# A minibinder against a Piscirickettsiaceae phosphotransferase

The target is a phosphotransferase from Piscirickettsiaceae, or possibly one domain of it.

Target sequence: MNDMLFDFDTVHRLIPHSDKMCLWEAVTAFDDDSVQCRTTRHLDPNHPLKRDGRLSKLHLIEFGAQTIAIHGGLKAQAGAENTASPSSKTPRPGYLASVKNITFGDFDPQTTVLTGQATQLMADDASKLYQFELQDQNGQTVCSGRALVIHPED

Starting binder: SLAEEIREALDERLAELYGDDDDDDDDDAVVSYEIEREDDDGEARLGLLILDEDDDDPEYEYIERTYKDGVAVGLRSSNDEEDVRAALAFLRQ

All structures and outcomes here are computed, with each verdict resting on a predicted interface score rather than an experiment.

## The binder's sheet

The first step edited the binder with V30F and I63N. V30, on strand 1, had rested against target I61, V99 and I102 and formed a backbone hydrogen bond with V99, while I63, on strand 3, lay against target H59. Computed binding fell sharply, and the starting design remained the parent. The pose shifted, F30 kept only a contact with V99, and N63 scarcely reached the target. A bulky ring may have pried the paired strands apart, though the polar N63 could share the blame.

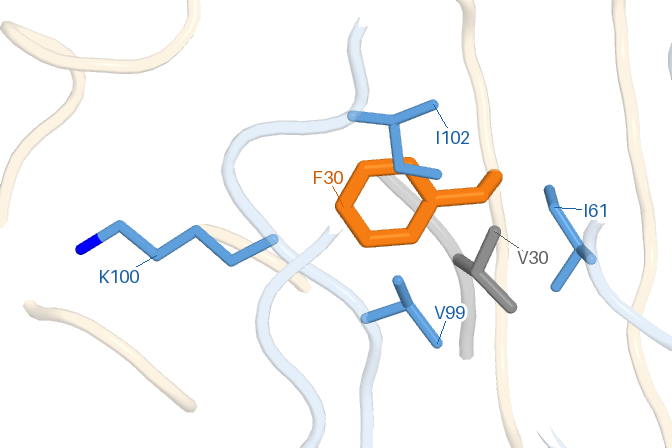
V30F beside target I61, V99, K100 and I102, with the old side chain gray, the new one orange and target residues blue. Dashes in these pictures mark polar contacts in a single prediction; the text goes by what most predictions agree on, which may be fewer bonds.

Next came E59D on strand 3 and S77D on strand 4. Binder E59 had only grazed target K57 and L58, whereas S77 touched and hydrogen-bonded to target H59. The pair was far inferior by the score and was dropped. D59 now met target L58, and D77 kept the H59 bond but sat against target L49, which binder L75 no longer reached. Placing a carboxylate beside a leucine may have been costly.

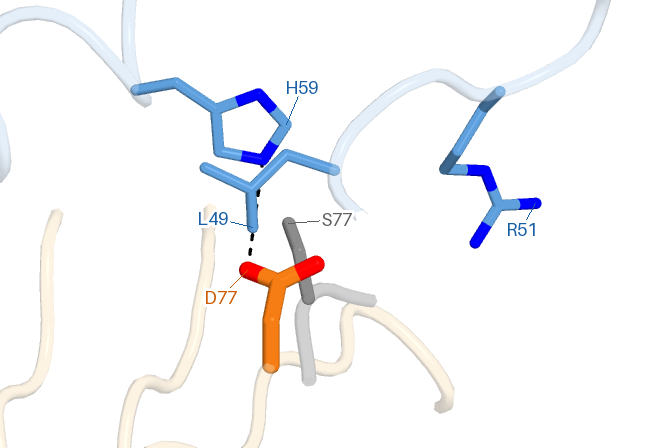
S77D with target L49, R51 and H59.

Step 3 made two edits on strand 2, L46R and L48M. Binder L46 had hardly reached target Y95, and L48 merely brushed target I61, E62 and L96. Computed binding went up, and this design became the parent. R46 lay against Y95, and M48 against I61 and E62. Longer, flexible side chains probably spanned gaps that the leucines had left, although the step could not divide the credit.

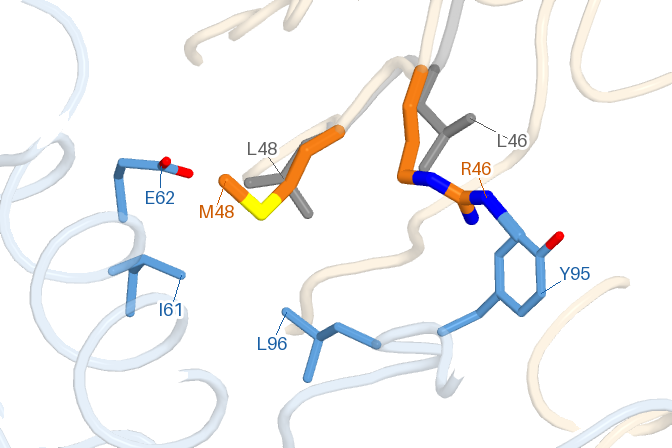
L48M and L46R with target I61, E62, Y95 and L96.

Step 4 combined Y60K on strand 3 with L75K on strand 4. Binder Y60 had only skimmed target L58, while L75 nestled against target P48, L49 and E62. The edits were predicted to weaken binding greatly, so the parent stood. K60 stayed peripheral. K75 made a salt bridge with E62 and a hydrogen bond to the backbone of target M21, but lost P48. Those bonds may not have repaid the cost of stripping water from a charge in a largely nonpolar site.

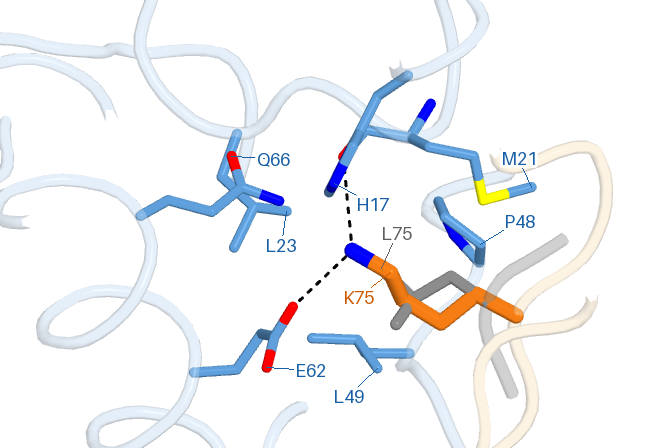
L75K among target M21, P48, L49 and E62.

## Helix 1 and strand 1

Step 5 introduced L14M and Y18W in the binder's first helix. Both old residues had leaned on target K100, and Y18 also touched target L148 and hydrogen-bonded to target S98. Computed binding was essentially unchanged, and neither edit was kept. M14 still met K100, while W18 preserved the S98 bond and spread onto target V99, L129, R146 and A147. The site evidently had room for a larger ring, but the broader contact brought no clear gain.

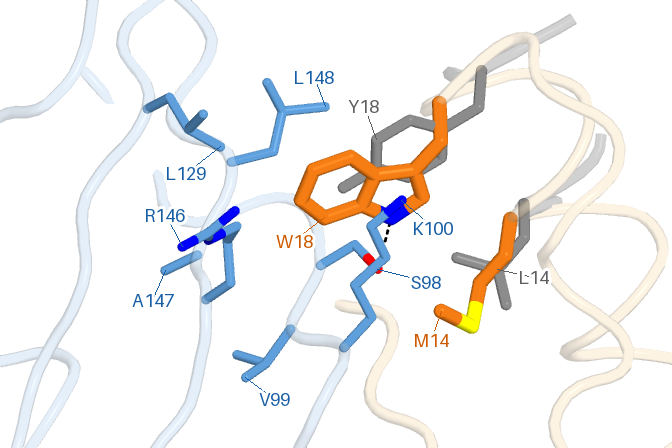
Y18W and L14M with target S98, K100, L129, R146 and L148.

Y18F and S32T followed, the first removing the hydroxyl from the binder ring that bonded to target S98. S32, on strand 1, had touched target L96, hydrogen-bonded to its backbone and paired with the backbone of target A97. The result was inferior by the score and was set aside. F18 retained only L148, T32 made just glancing contact, and binder V30 lost its backbone bond to target V99. The missing hydroxyl, the added branch on threonine, or both may have loosened the strand pairing.

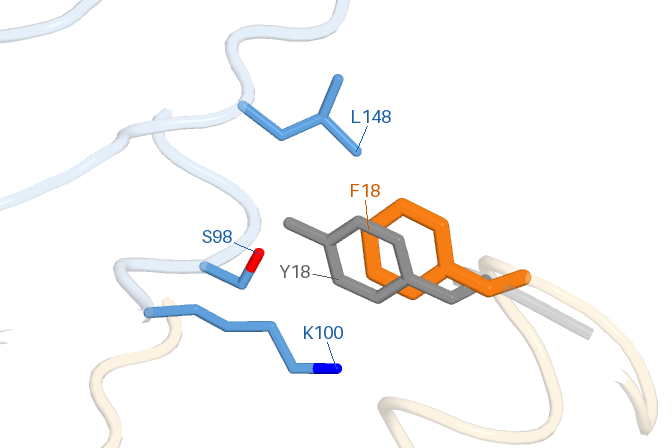
Y18F with target S98, K100 and L148.

Step 7 tried Y18D and S32L at the same positions, replacing the ring on target S98, K100 and L148 and the serine bonded to target L96 and A97. Computed binding went down, leaving the parent in place. D18 had no lasting contact, and L32 touched L96 without either of serine's hydrogen bonds. Aspartate was probably too short to replace the ring, and leucine had no hydroxyl to offer the target backbone.

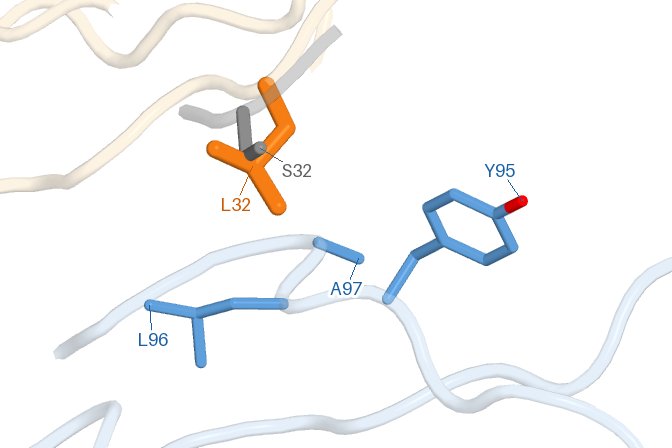
S32L with target Y95, L96 and A97.

In step 8 the edits were V30W and R46V. In the parent, V30 had touched target I61 and paired with target V99, and R46 lay along target Y95. This pair was predicted to weaken binding and was discarded. W30 only grazed target V99 and I102, without the backbone bond, and V46 lost touch with the target. As with F30, a large ring seemed to obstruct strand pairing, while valine was presumably too short to reach Y95.

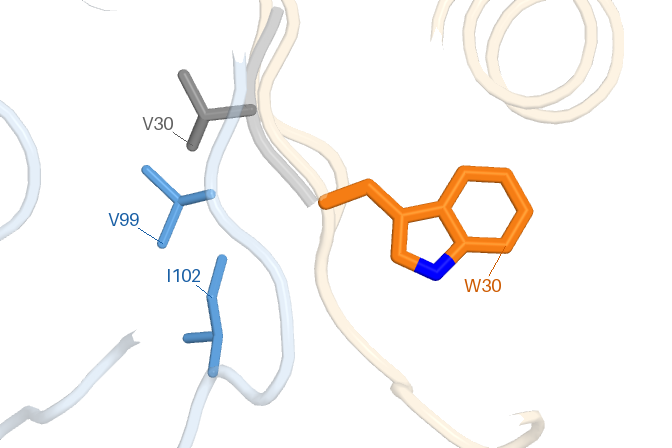
V30W with target V99 and I102, the old binder laid onto the new pose.

## The middle strands and the helix

Step 9 shortened two binder side chains with L14A and I50V. L14 had touched target K100, and I50, on strand 2, sat against L58 and I61 of a target helix. Computed binding declined, and the parent was retained. A14 made no steady contact, V50 kept both partners, and the pose shifted, parting binder L17 from target A97 and binder Y18 from target L148. Less nonpolar bulk may have left the binder less firmly seated.

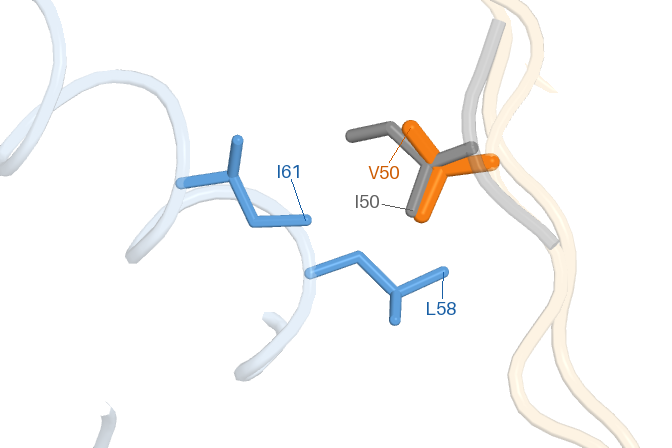
I50V with target L58 and I61.

I50V appeared again in step 10, now with R46L, which restored the original leucine where arginine had met target Y95. The design proved inferior to the parent by the score and went no further. V50 still touched target L58 and I61, but L46 only skimmed target L96, and binder V30 lost its backbone bond to target V99. This was consistent with a useful R46, although I50V, present in both of these steps, could also have been responsible.

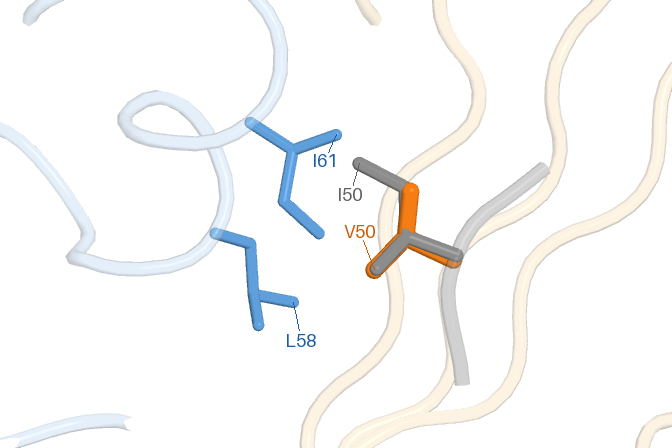
I50V, from the design also carrying R46L, with target L58 and I61.

Step 11 paired Y18R with E61D. Binder Y18 had bonded to target S98, while E61, on strand 3, formed a salt bridge with target R51, touched target L58 and H59, and hydrogen-bonded to H59. Weaker binding was predicted, so neither edit survived. D61 kept the salt bridge and hydrogen bond, but R18 hardly met the target, and strand 1 lost its backbone bonds to target A97 and V99. The tyrosine may have helped hold that edge together, though the shorter acid could also have mattered.

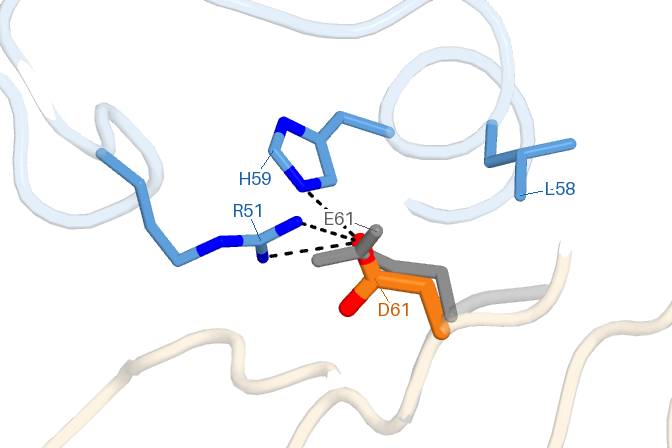
E61D with target R51, L58 and H59.

## The edges of the sheet

Step 12 brought V30A and A72L. Binder V30 had touched target I61 and paired with target V99; A72, on strand 4, had touched target H17 and made backbone hydrogen bonds with target P16 and S18. The design was superior by the score and became the new parent. Both positions kept their backbone bonds, L72 also reached target M21, and binder D28 and R46 gained hydrogen bonds to the backbones of target I102 and L96, respectively. Alanine may have let strand 1 settle while leucine covered more nonpolar surface, but neither was tested alone.

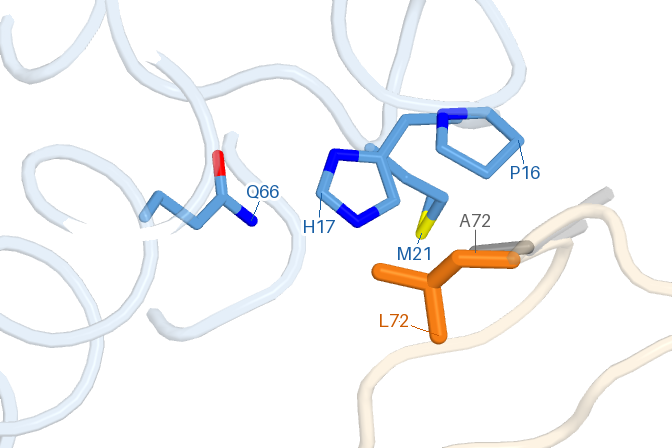
A72L with target P16, H17, M21 and Q66.

The next edits were D28L and V73I. Binder D28, in the loop before strand 1, had touched target I102 and paired with its backbone, while V73 only brushed target S18 and M21. Computed binding held roughly level, and the parent stayed. I73 remained marginal. L28 lay against target I102 and F104 but lacked the backbone bond, so the gain and the loss may have cancelled.

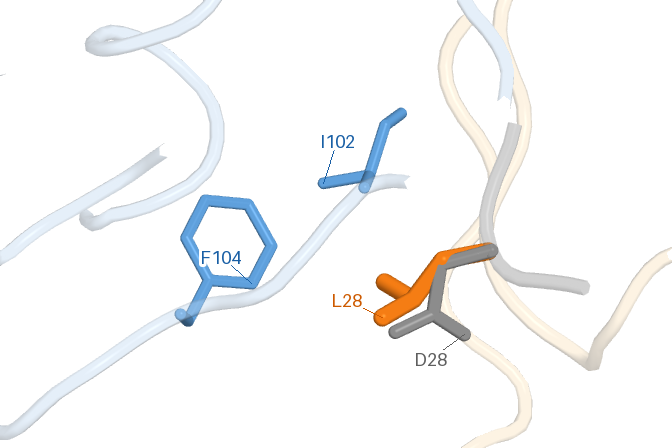
D28L with target I102 and F104.

Step 14 tested S32M and L72V. Binder S32 had hydrogen-bonded to the backbones of target L96 and A97, and L72 had covered target H17 and M21. Computed binding dropped, and the edits were abandoned. V72 preserved the leucine's contacts, so these revealed little about its role. M32 still paired with A97 but lost the L96 bond, as did binder R46. All the replacements tried for S32 had lost that bond, suggesting that the small hydroxyl side chain suited this spot.

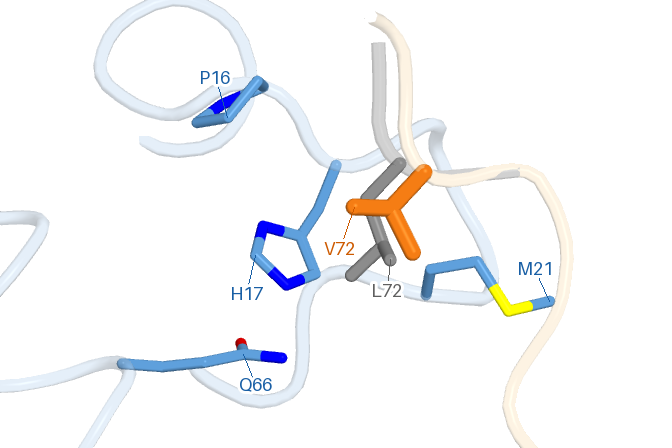
L72V with target P16, H17, M21 and Q66.

E61R and L75E made up step 15. Binder E61 had paired with target R51 and H59, and L75 had rested among target M21, P48, L49 and E62. A large loss of binding was predicted, and the parent was kept. The pose shifted, R61 had no stable partner, and E75 only grazed M21. Repulsion was a plausible cause at both sites, with arginine replacing the partner of R51 and glutamate placed near E62. Neither charge tried at position 75 appeared to suit its mostly nonpolar surroundings.

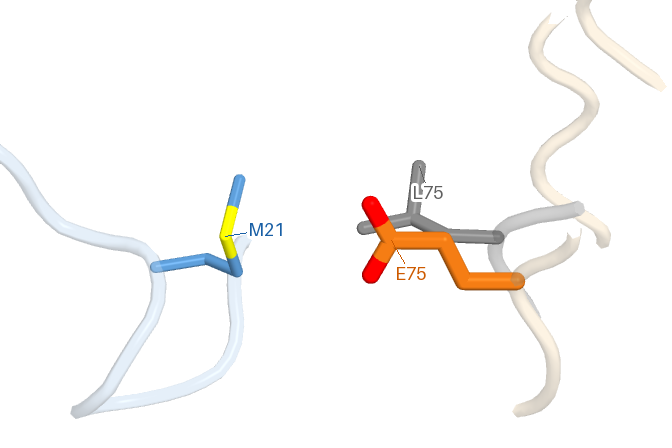
L75E with target M21, the old binder laid onto the new pose.

## The helix, the sheet face and the loops

Step 16 made the edits Y18K and I63F. Binder Y18 had met target S98, K100 and L148, and I63 had lain against target L49 and H59. The score ranked this design as inferior, and it was not carried forward. K18 found no steady partner, and F63 kept H59 but lost L49. Lysine probably could not supply the ring's flat surface, while phenylalanine may have fitted less neatly than isoleucine.

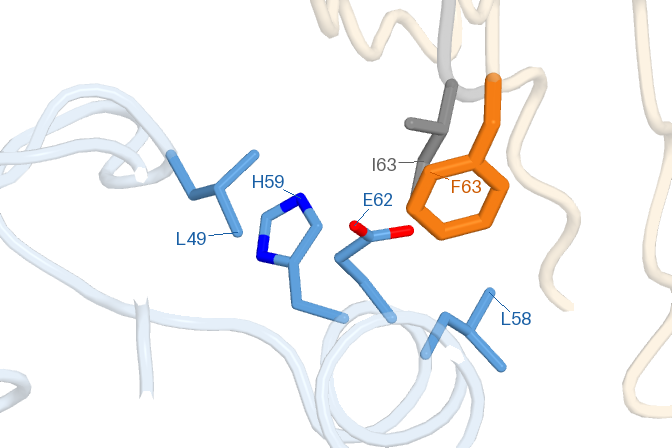
I63F with target L49, L58, H59 and E62.

Step 17 joined R37D to M48Q. R37, in a binder loop, had no regular contact with the target, whereas M48 touched target I61. Computed binding went down, so the parent continued. D37 also stayed clear of the target, and Q48 only skimmed target I61 and L96. A polar amide likely suited this nonpolar spot less well than methionine, though an indirect effect of the charge reversal remained possible.

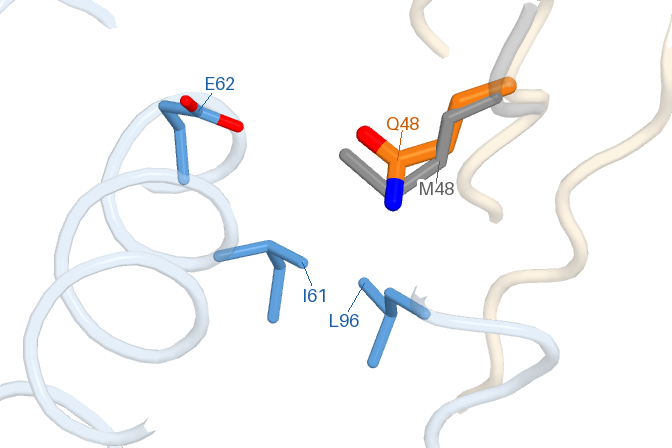
M48Q with target I61, E62 and L96.

Step 18 altered the loop before strand 1 with D27A and D28T. Binder D27 had scarcely reached target N101, and D28 had paired with the backbone of target I102. By the score the design was about equal to the parent, which was retained. A27 made no lasting contact, and T28, like L28 earlier, touched target I102 and F104 without the backbone bond. The loop seemed tolerant of different chemistries.

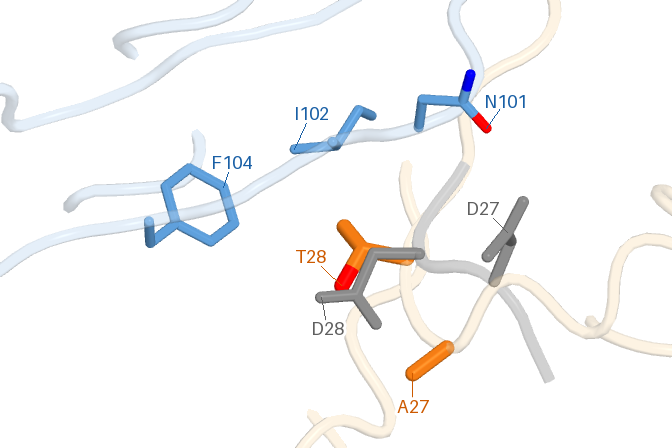
D28T and D27A with target N101, I102 and F104.

## The complete interface

The best design was the one from step 12, carrying V30A, L46R, L48M and A72L. It was far superior to the start by the score, and its interface was predicted with confidence.

Final binder: SLAEEIREALDERLAELYGDDDDDDDDDAAVSYEIEREDDDGEARRGMLILDEDDDDPEYEYIERTYKDGVLVGLRSSNDEEDVRAALAFLRQ

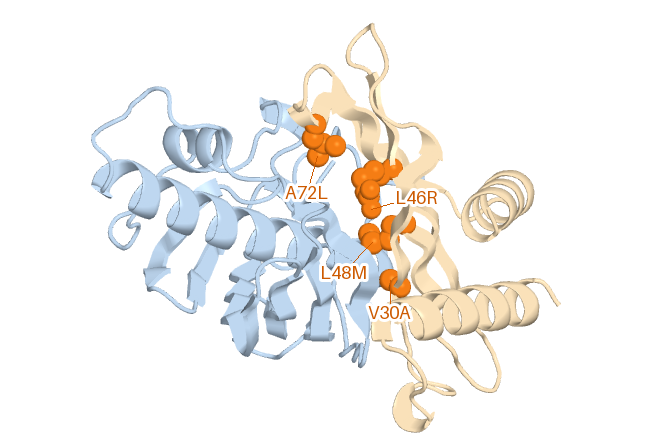
The final complex, with the target pale blue, the binder pale orange and the side chains that differ from the start as orange spheres.

Because edits came in pairs, the preferences of single positions are inferences. The predictions favor backbone pairing at both edges of the binder's sheet: positions 30 and 32 with target V99 and A97, and position 72 with target P16 and S18. They favor a small residue at 30, serine at 32 to bond with target L96, and leucine at 72 to cover target M21.

Between those edges, the favored binder side chains are mostly nonpolar: M48 and I50 against target I61, I63 against target L49 and H59, and L75 among target M21, P48, L49 and E62. Around them, the predictions favor a long R46 beside target Y95, an acidic E61 facing target R51, and a neutral S77 bonded to target H59. On the binder's helix, they favor leucine or methionine at 14 and an aromatic hydrogen-bond donor, tyrosine or tryptophan, at 18.

Binder positions 27, 28 and 73 appear more forgiving. The predictions argue against large rings at 30, larger residues at 32, charges at 18, 75 or 77, a positive charge at 61, and shorter side chains at 14, 46 or 50.